The surface this binder covers is mostly helical, with a loop and a strand along one edge. Much of it is acidic, and between the acids lie greasier patches. It belongs to an acetyltransferase (GNAT) domain-containing protein from Terribacillus; enzymes of this family move an acetyl group from acetyl-CoA onto another molecule. The binder is a nanobody, a single antibody domain that makes contact chiefly through three loops, CDR1 to CDR3. Everything said here about structure and binding is computed; none of it has been measured at the bench.

Target sequence: MMTAGSNHIDEIACLLMEGFSGKFQSLKMPVHEQEIAFLCLAEHIVNYHSSNLVIKRDEIIQGLLFIKPKKWIGTELTKQLLKKLRFTAFLKTIAFFFFLDHRCNNNEMHIDILVVAASSRGKGIGAQLIQTVKSQVDAAQQLTLFVSADNNAARRLYEKQDFLVSRKGKSKTGGRFHGIKEWHFMEWRGDVHREKKI

Starting binder sequence: QVQLQESGGGVVGPGGSLRLACAFSGRTISIKGSAWFRQTPGEERDFVAAIKRFTKKTSYGDFVEGRFTITRDNAKNTVNLQMNFLKPEDTADYYCAATDTSRLTSGFKYWGQGTQVTVSS

Predicted starting complex, target first:
Amino acid sequence: MMTAGSNHIDEIACLLMEGFSGKFQSLKMPVHEQEIAFLCLAEHIVNYHSSNLVIKRDEIIQGLLFIKPKKWIGTELTKQLLKKLRFTAFLKTIAFFFFLDHRCNNNEMHIDILVVAASSRGKGIGAQLIQTVKSQVDAAQQLTLFVSADNNAARRLYEKQDFLVSRKGKSKTGGRFHGIKEWHFMEWRGDVHREKKI
Amino acid sequence: QVQLQESGGGVVGPGGSLRLACAFSGRTISIKGSAWFRQTPGEERDFVAAIKRFTKKTSYGDFVEGRFTITRDNAKNTVNLQMNFLKPEDTADYYCAATDTSRLTSGFKYWGQGTQVTVSS
Repeated sequence: MMTAGSNHIDEIACLLMEGFSGKFQSLKMPVHEQEIAFLCLAEHIVNYHSSNLVIKRDEIIQGLLFIKPKKWIGTELTKQLLKKLRFTAFLKTIAFFFFLDHRCNNNEMHIDILVVAASSRGKGIGAQLIQTVKSQVDAAQQLTLFVSADNNAARRLYEKQDFLVSRKGKSKTGGRFHGIKEWHFMEWRGDVHREKKI
Repeated sequence: QVQLQESGGGVVGPGGSLRLACAFSGRTISIKGSAWFRQTPGEERDFVAAIKRFTKKTSYGDFVEGRFTITRDNAKNTVNLQMNFLKPEDTADYYCAATDTSRLTSGFKYWGQGTQVTVSS
């Protein structure tokens, strides 16, 4: 378990693109524009050392978890995307990356990204990443995330990790801009699980 | 299910130049990097050059000595090898390869059919 740095940018970009390609391809975005977008995102993520967590084994990054930073400066990522992408690709990328923007409460840690390499799926990598972050959550804090309602594998993972749905949402546009019609907001609370032991 | 097709091989005199191209097709989303190797009859394959998909960081075999340049054209989904100051010992079959791992010097899973380069006077 480690934090990704600048020497991992290619691996992180590939992992992100693999993890989000199905939704991103629905925007009819050329592959070379997708590569630029995920490179920019990867470069941005590695700058947040306390917020990114990777499992690396045998020189392979098997998974990434990214906690939304308290000092999230999305304008720098937006500037890089605007600078490097064609304008239509930029608009599609911004819509996709920031669709479910979430303002964290003071007692909240928010999982913005969780991706597992296709070659490493079924090996408990997602669970290991979540369990590590849970150990960093204080009794008065909660861990939160969004998941698409149609992503059954991710929902099952989170349910097995004792996340509970606290609210549900629907896209007013039917998912035309990002491919997500319906999503769940899920929570895990440290104080609830301590009380269950008693 | 990635297919690789090399082109640009041929015959050239000493000191001459050639440009090899490798076109990718099929399910290319998992590819993390690509490389060129070469082989002379009766010898093992030699590493020539590699390039990472996203950052485009490059590495070269020691024998290249600054004479070859690998580049990637993201829009055309091609990888090129510019070979300058060619020597007779550069005569070989040149192979394009691609990997789905982060290591550029190992784990190449996909290979082209090769293109012949002959350097003769």

Residues are numbered straight along each chain as shown, not by an antibody scheme. On the target, the helical stretches supply Ile9, Asp10, Glu11, Ala13, Cys14, Met17, Glu18, His32, Glu35 and Leu39. Asp58 and Glu59 sit in the loop, and Ile60 in the strand.

In the starting binder, CDR2 does much of the work. Its Phe54 lies against target Asp10, Ala13, Cys14, Met17, Glu35 and Leu39, while its backbone hydrogen-bonds to Asp10. Beside it, Arg53 forms a salt bridge with Glu35, Lys52 rests on Asp10, and Thr55 touches Ile9 and hydrogen-bonds to Asp10. Framework residues Arg72 and Asn74 also reach Glu35. CDR1 offers Ile29 against Met17 and Lys32 against Cys14; CDR3 brings Ser102 to Glu11 and Arg103 to Glu59. This is the first incumbent, and a design replaces it only if predicted to be better.

The first design makes three swaps: Ile29→Leu in CDR1, Phe54→Ile in CDR2 and Arg103→Lys in CDR3. It is a large predicted loss, and the incumbent stays. The model finds no dependable placement for the new binder, so the old contacts of all three residues, with Met17, the Phe54 patch and Glu59, can't be compared with new ones. Each swap is chemically mild, and nothing here says which one matters.

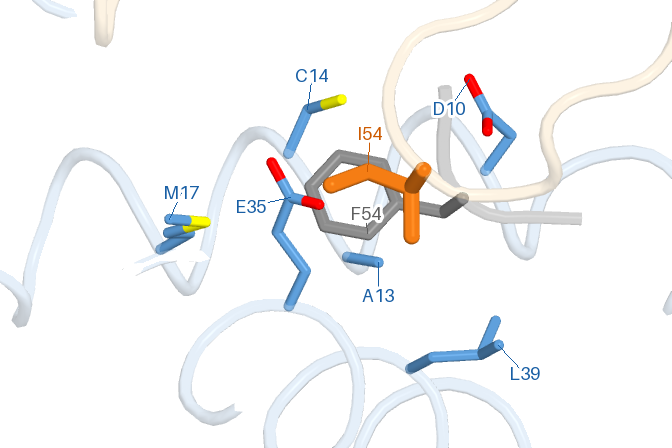
Close-up of Phe54→Ile, old side chain gray and new one orange, with target residues Asp10, Ala13, Cys14, Met17, Glu35 and Leu39 in blue. Only one of the repeated predictions is pictured each time, with dashes for its possible hydrogen bonds; the description keeps to bonds found in a majority of the models.

The next design has one swap, Phe54→Tyr, which keeps the aromatic ring and adds a hydroxyl. It scores below the incumbent, a plain predicted loss, and is dropped. No reliable pose emerges to show where the tyrosine goes. One inference is that the added polar group is unwelcome where Phe54 lies against Ala13, Met17 and Leu39.

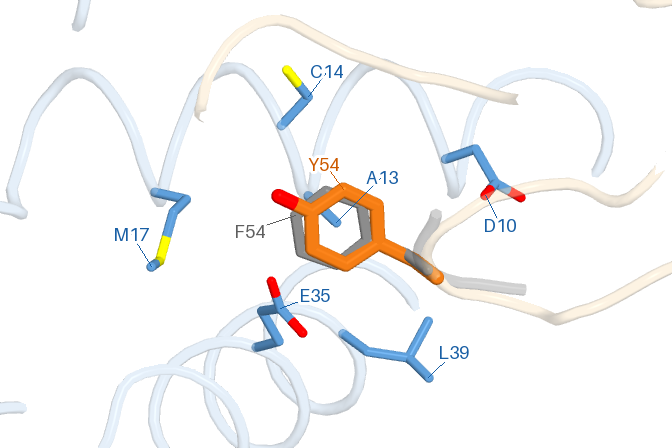
Close-up of Phe54→Tyr with target residues Asp10, Ala13, Cys14, Met17, Glu35 and Leu39.

Now Arg53→His, again alone. The swap is computed to be strongly unfavorable, so arginine stays. In the incumbent, Arg53 packs on Glu35 and pairs with its negative charge. Histidine is smaller and often uncharged, which probably weakens that pairing, though the model gives no trustworthy pose to check.

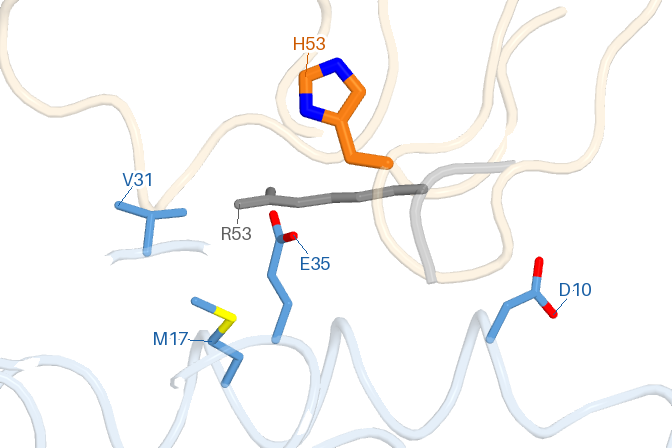
Close-up of Arg53→His with target residues Asp10, Met17, Val31 and Glu35.

Three neighbors in CDR2 change together in the next design: Arg53→Tyr, Phe54→Tyr and Thr55→Tyr. The predicted effect is negative and large, and the incumbent holds. The swaps remove the charge that faces Glu35 and replace the small Thr55, whose side chain hydrogen-bonds to Asp10, with something much bulkier. The binder has no settled placement, and the loss can't be divided among the three.

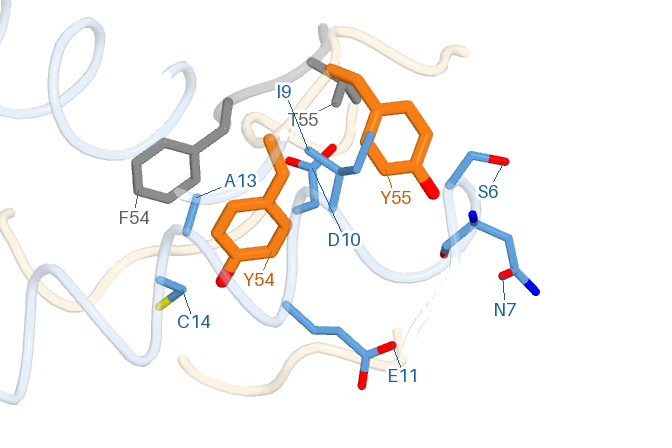
Phe54→Tyr and Thr55→Tyr, laid onto the earlier design's pose, with target residues Ser6, Asn7, Ile9, Asp10, Glu11, Ala13 and Cys14.

In CDR1, Lys32→Val trades a long, charged side chain for a compact, greasy one. This design scores above the incumbent, a plain predicted gain, and Val32 is carried forward. Lys32 packed only on Cys14; Val32 packs on both Cys14 and Asp10. A likely reason is that a small nonpolar group suits the spot beside Cys14 better than a charged chain, even with an acid close by.

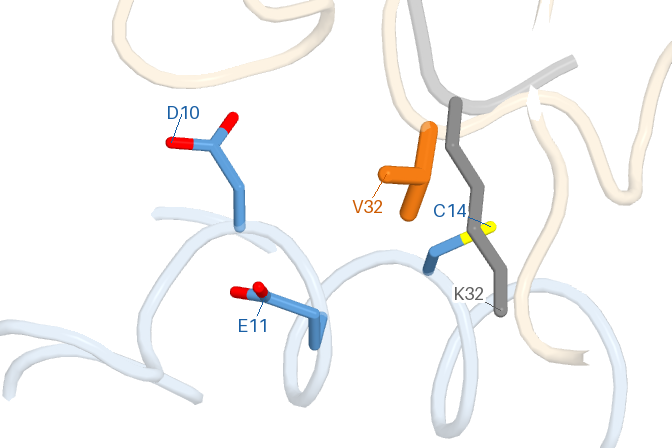
Close-up of Lys32→Val with target residues Asp10, Glu11 and Cys14.

Lys52→Asn, at the start of the CDR2 contact stretch, also removes a positive charge. Here the result is a large predicted loss, and Lys52 remains. Lysine packs on target Asp10, and its charge complements that acid; asparagine is shorter and neutral, which may be why it fares badly. The model can't place the variant with any assurance.

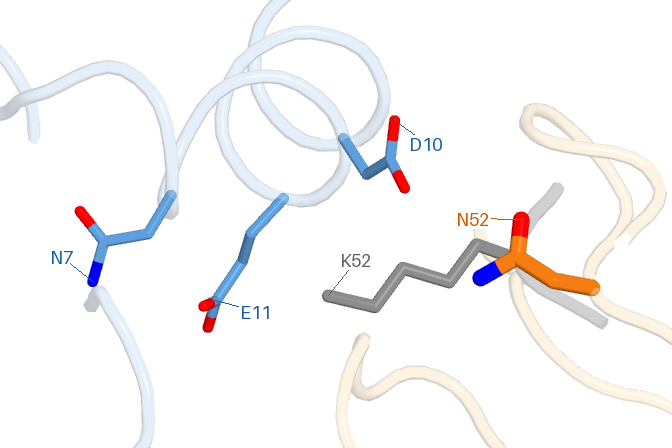
Close-up of Lys52→Asn with target residues Asn7, Asp10 and Glu11.

Attention shifts to CDR3, where Thr101→Ser, Arg103→Ser and Phe108→Val arrive together. The group is computed to be favorable, and all three swaps join the incumbent. Residue 101 moves from Cys14 to Glu59, while residue 103 only grazes the target before and after. Residue 108 has no steady contact either way. The clearest change is at unchanged Ser102, which now hydrogen-bonds to target Glu11, Lys56 and the backbone of Glu59. Arg53 stops packing on Glu35 but keeps its salt bridge. Smaller side chains may let the loop sit closer, but no single swap can claim the gain.

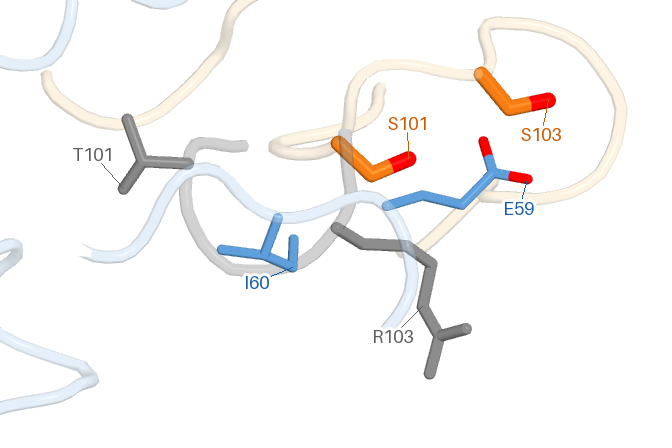
Thr101→Ser and Arg103→Ser, with the old binder laid onto the new pose, and target residues Glu59 and Ile60.

Four swaps follow: Lys56→Gly in CDR2, and Thr99→Ser, Ser102→Gly and Gly107→Arg in CDR3. The predicted effect is positive, and this design becomes the incumbent. It comes at a price, since Gly102 gives up the hydrogen bonds that Ser102 made to Glu11, Lys56 and Glu59 of the target. In exchange, Arg107 packs on Glu59 and Ile60, Asp100 reaches Ile60, and Ser106 hydrogen-bonds to Glu59. Arginine's positive charge plausibly suits Glu59. The binder's own residues 56 and 99 show no steady contact, and the four effects remain entangled.

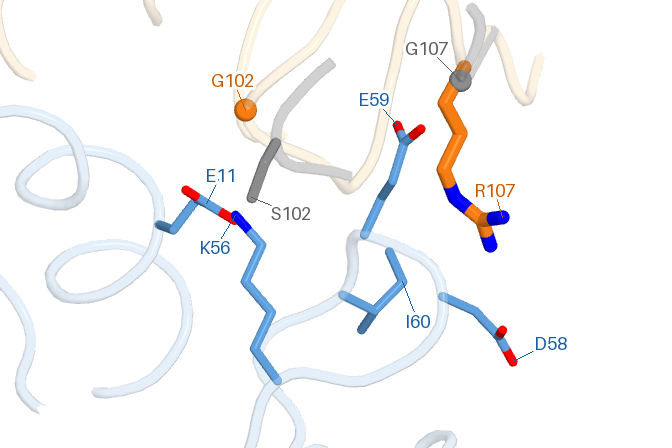
Close-up of Ser102→Gly and Gly107→Arg with target residues Glu11, Lys56, Asp58, Glu59 and Ile60.

The next design pairs two CDR2 swaps, Arg53→Trp and Phe54→Asn, with two in CDR3, Ser101→Arg and Ser103→Ala. It falls far below the incumbent in the predictions and is set aside. Tryptophan can't supply the charge that meets Glu35, and polar asparagine is a poor stand-in for Phe54's greasy ring. Either could contribute, but the model offers no firm pose, and the CDR3 swaps cloud the picture.

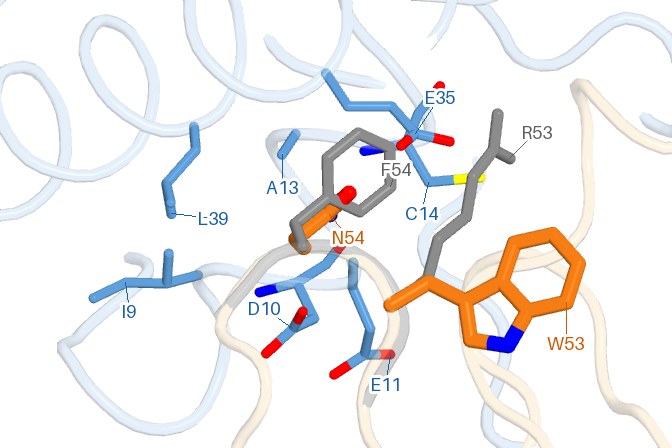
Arg53→Trp and Phe54→Asn, laid onto the earlier design's pose, with target residues Ile9, Asp10, Glu11, Ala13, Cys14, Glu35 and Leu39.

Ser30→Thr and Val32→Ile in CDR1 now combine with Phe54→Met in CDR2 and Arg107→Pro in CDR3. A large loss is predicted, and the incumbent is kept. This time the pose can be read. Met54 keeps the backbone hydrogen bond to Asp10 but no longer touches Met17 or Leu39; Ile32 loses Asp10, and Pro107 loses Ile60. Arg72 also drops its salt bridge with Glu35. Binder Arg27 gains one with Glu18, evidently not enough to compensate. The blame can't be apportioned.

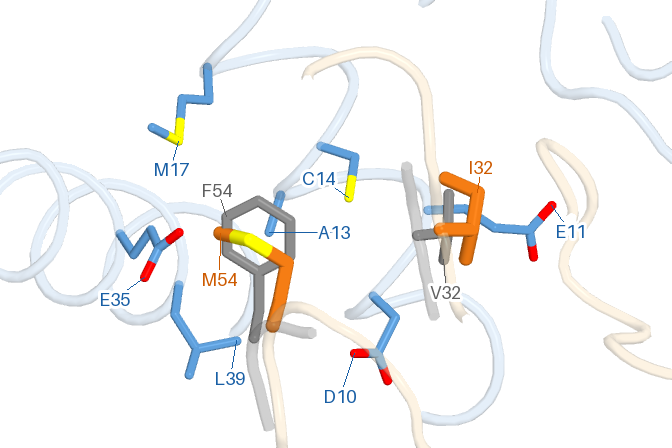
Close-up of Val32→Ile and Phe54→Met with target residues Asp10, Glu11, Ala13, Cys14, Met17, Glu35 and Leu39.

CDR1 takes Ser30→Phe while CDR3 takes Asp100→Gly, Ser101→Gly and Ser103→Arg. The group is computed to be unfavorable, by a plain margin, and goes no further. Phe30 does gain packing on Glu18. At the other edge, though, Gly100 leaves Ile60, Gly101 merely skims Glu11 and Ile60, and Ser106 loses its hydrogen bond to Glu59. Glycine has no side chain to pack with, which fits the weaker CDR3 contact, though the swaps aren't separated.

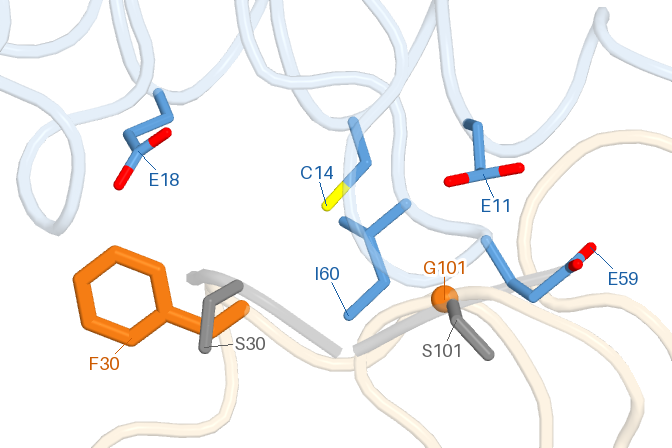
Close-up of Ser30→Phe and Ser101→Gly with target residues Glu11, Cys14, Glu18, Glu59 and Ile60.

Two larger aromatics, Val32→Phe and Phe54→Trp, come with Asp100→Thr and Ser106→Gly in CDR3. The predicted loss is large, and the incumbent survives. Val32 and Phe54 both already pack against Cys14 and Asp10, so extra bulk at either may be hard to fit. That remains a guess: the modelled placement is unsure, and Gly106 also lacks the side chain that hydrogen-bonds to Glu59.

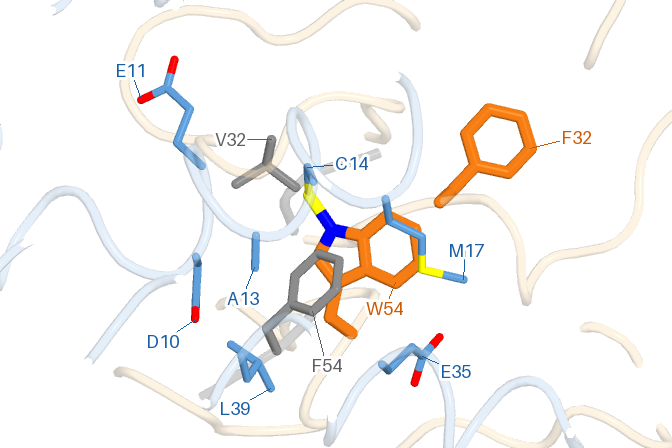
Close-up of Val32→Phe and Phe54→Trp with target residues Asp10, Glu11, Ala13, Cys14, Met17, Glu35 and Leu39.

Ile29→Leu returns, now with Thr55→Asp in CDR2 and Ser103→Thr in CDR3. This design, too, scores far below the incumbent and is discarded. The most suspicious swap is at 55, where threonine hydrogen-bonds to target Asp10; an aspartate there would bring one negative charge toward another. Without a dependable pose or the swaps tested singly, that is only an inference.

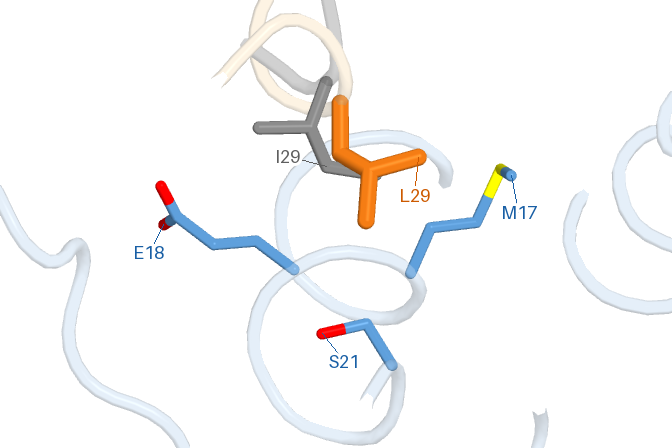
Close-up of Ile29→Leu with target residues Met17, Glu18 and Ser21.

Phe54→Leu stands alone, exchanging an aromatic ring for a smaller greasy side chain. It is a large predicted loss, and phenylalanine stays. Leu54 keeps the backbone hydrogen bond to Asp10 and packs on Ala13, Cys14, Glu35 and Leu39, but it loses the packing on Asp10 and Met17. Nearby, Arg72 loses its salt bridge with Glu35, and Asn74 lets go of His32. Greasiness alone, it seems, doesn't replace the larger ring.

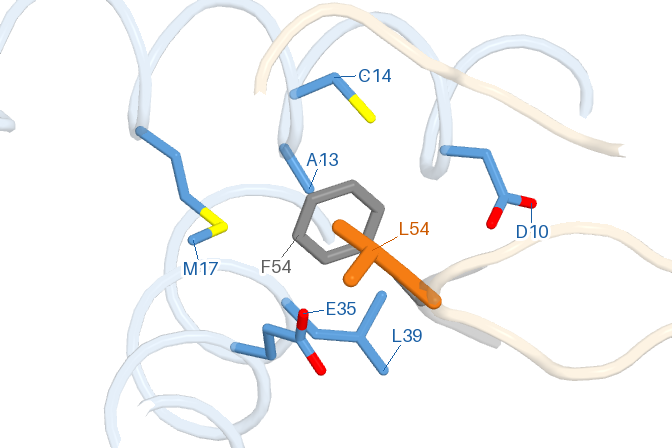
Close-up of Phe54→Leu with target residues Asp10, Ala13, Cys14, Met17, Glu35 and Leu39.

Phe54→Gly comes with three CDR3 swaps: Ser101→Asp, Gly102→Asn and Arg107→Tyr. The predicted effect is strongly negative, and the incumbent is unchanged. The binder settles in a different pose, where Gly54 only brushes Asp10, Glu11 and Cys14, and the three altered CDR3 residues have no steady contact. Removing the whole Phe54 side chain probably hurts, but the other swaps may share in the shift.

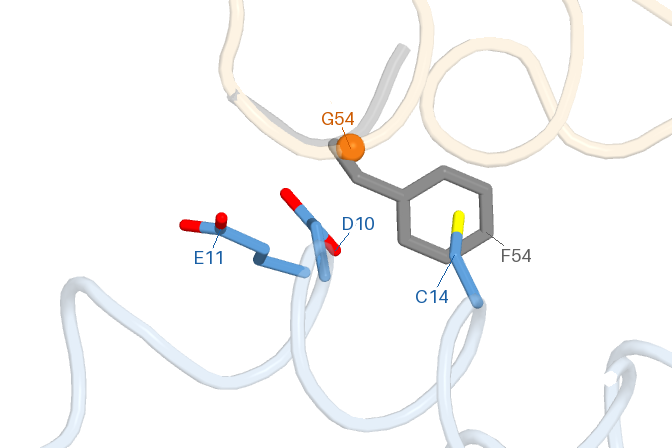
Phe54→Gly, with the old binder laid onto the new pose, and target residues Asp10, Glu11 and Cys14.

Ser106→Lys is a lone swap in CDR3. It scores level with the incumbent, so it isn't carried forward. Ser106 hydrogen-bonds to Glu59; Lys106 loses that bond and just grazes the same residue. Lysine's positive charge near an acid may offset the loss.

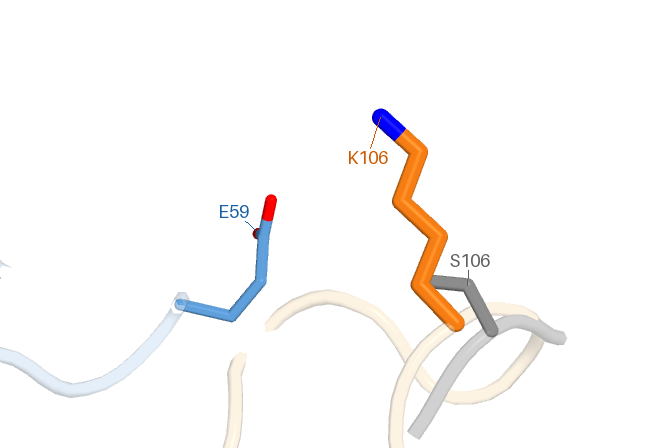
Close-up of Ser106→Lys with target residue Glu59.

Arg53→Lys keeps the positive charge and changes little else. Even so, it is computed to be highly unfavorable, and Arg53 stays. Lys53 still forms the salt bridge with Glu35, so the direct contact doesn't explain the size of the drop. Elsewhere, Ile29 loses Met17 and Asp100 loses Ile60, but why this swap should disturb them is unclear.

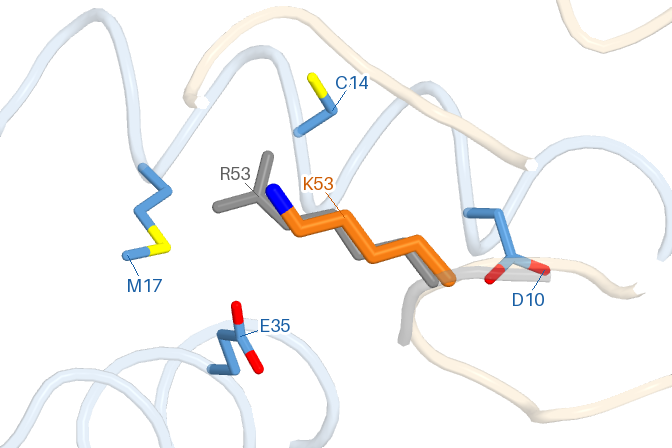
Close-up of Arg53→Lys with target residues Asp10, Cys14, Met17 and Glu35.

The overall best is therefore the design that brought in Gly56, Ser99, Gly102 and Arg107, on top of Val32, Ser101, Ser103 and Val108. It is predicted to be far better than the starting binder.

Final binder sequence: QVQLQESGGGVVGPGGSLRLACAFSGRTISIVGSAWFRQTPGEERDFVAAIKRFTGKTSYGDFVEGRFTITRDNAKNTVNLQMNFLKPEDTADYYCAASDSGSLTSRVKYWGQGTQVTVSS

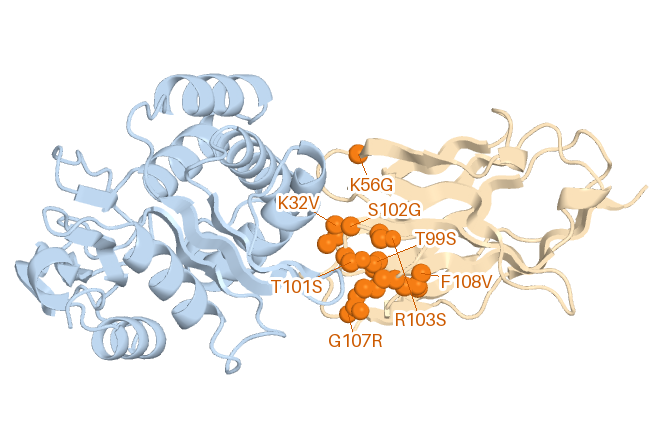
The whole final complex, target pale blue and binder pale orange, with side chains that differ from the start as orange spheres.

What this target wants, as far as the predictions go, is a greasy aromatic anchor ringed by positive charge. Phe54 is the anchor: tyrosine and leucine each lose when tried alone, and isoleucine, methionine, tryptophan, asparagine and glycine all appear in losing groups. Position 53 favors arginine specifically, since histidine and even charged lysine fall far behind. Position 52 favors lysine over asparagine, beside Asp10.

At position 32, a small greasy valine is favored over lysine; isoleucine and phenylalanine are unresolved because they came with other swaps. Thr55 is best left alone, as tyrosine and aspartate there appear only in losing groups, and a second acid facing Asp10 is a sensible thing to avoid. Ile29 deserves similar caution.

Along the Glu59 and Ile60 edge, the predictions favor small residues at 101 to 103 together with Arg107, though this rests on grouped swaps. Position 106 looks forgiving, with serine and lysine about equal. The main things to avoid are trimming or polarizing the Phe54 anchor and giving up the positive charges that face Asp10 and Glu35.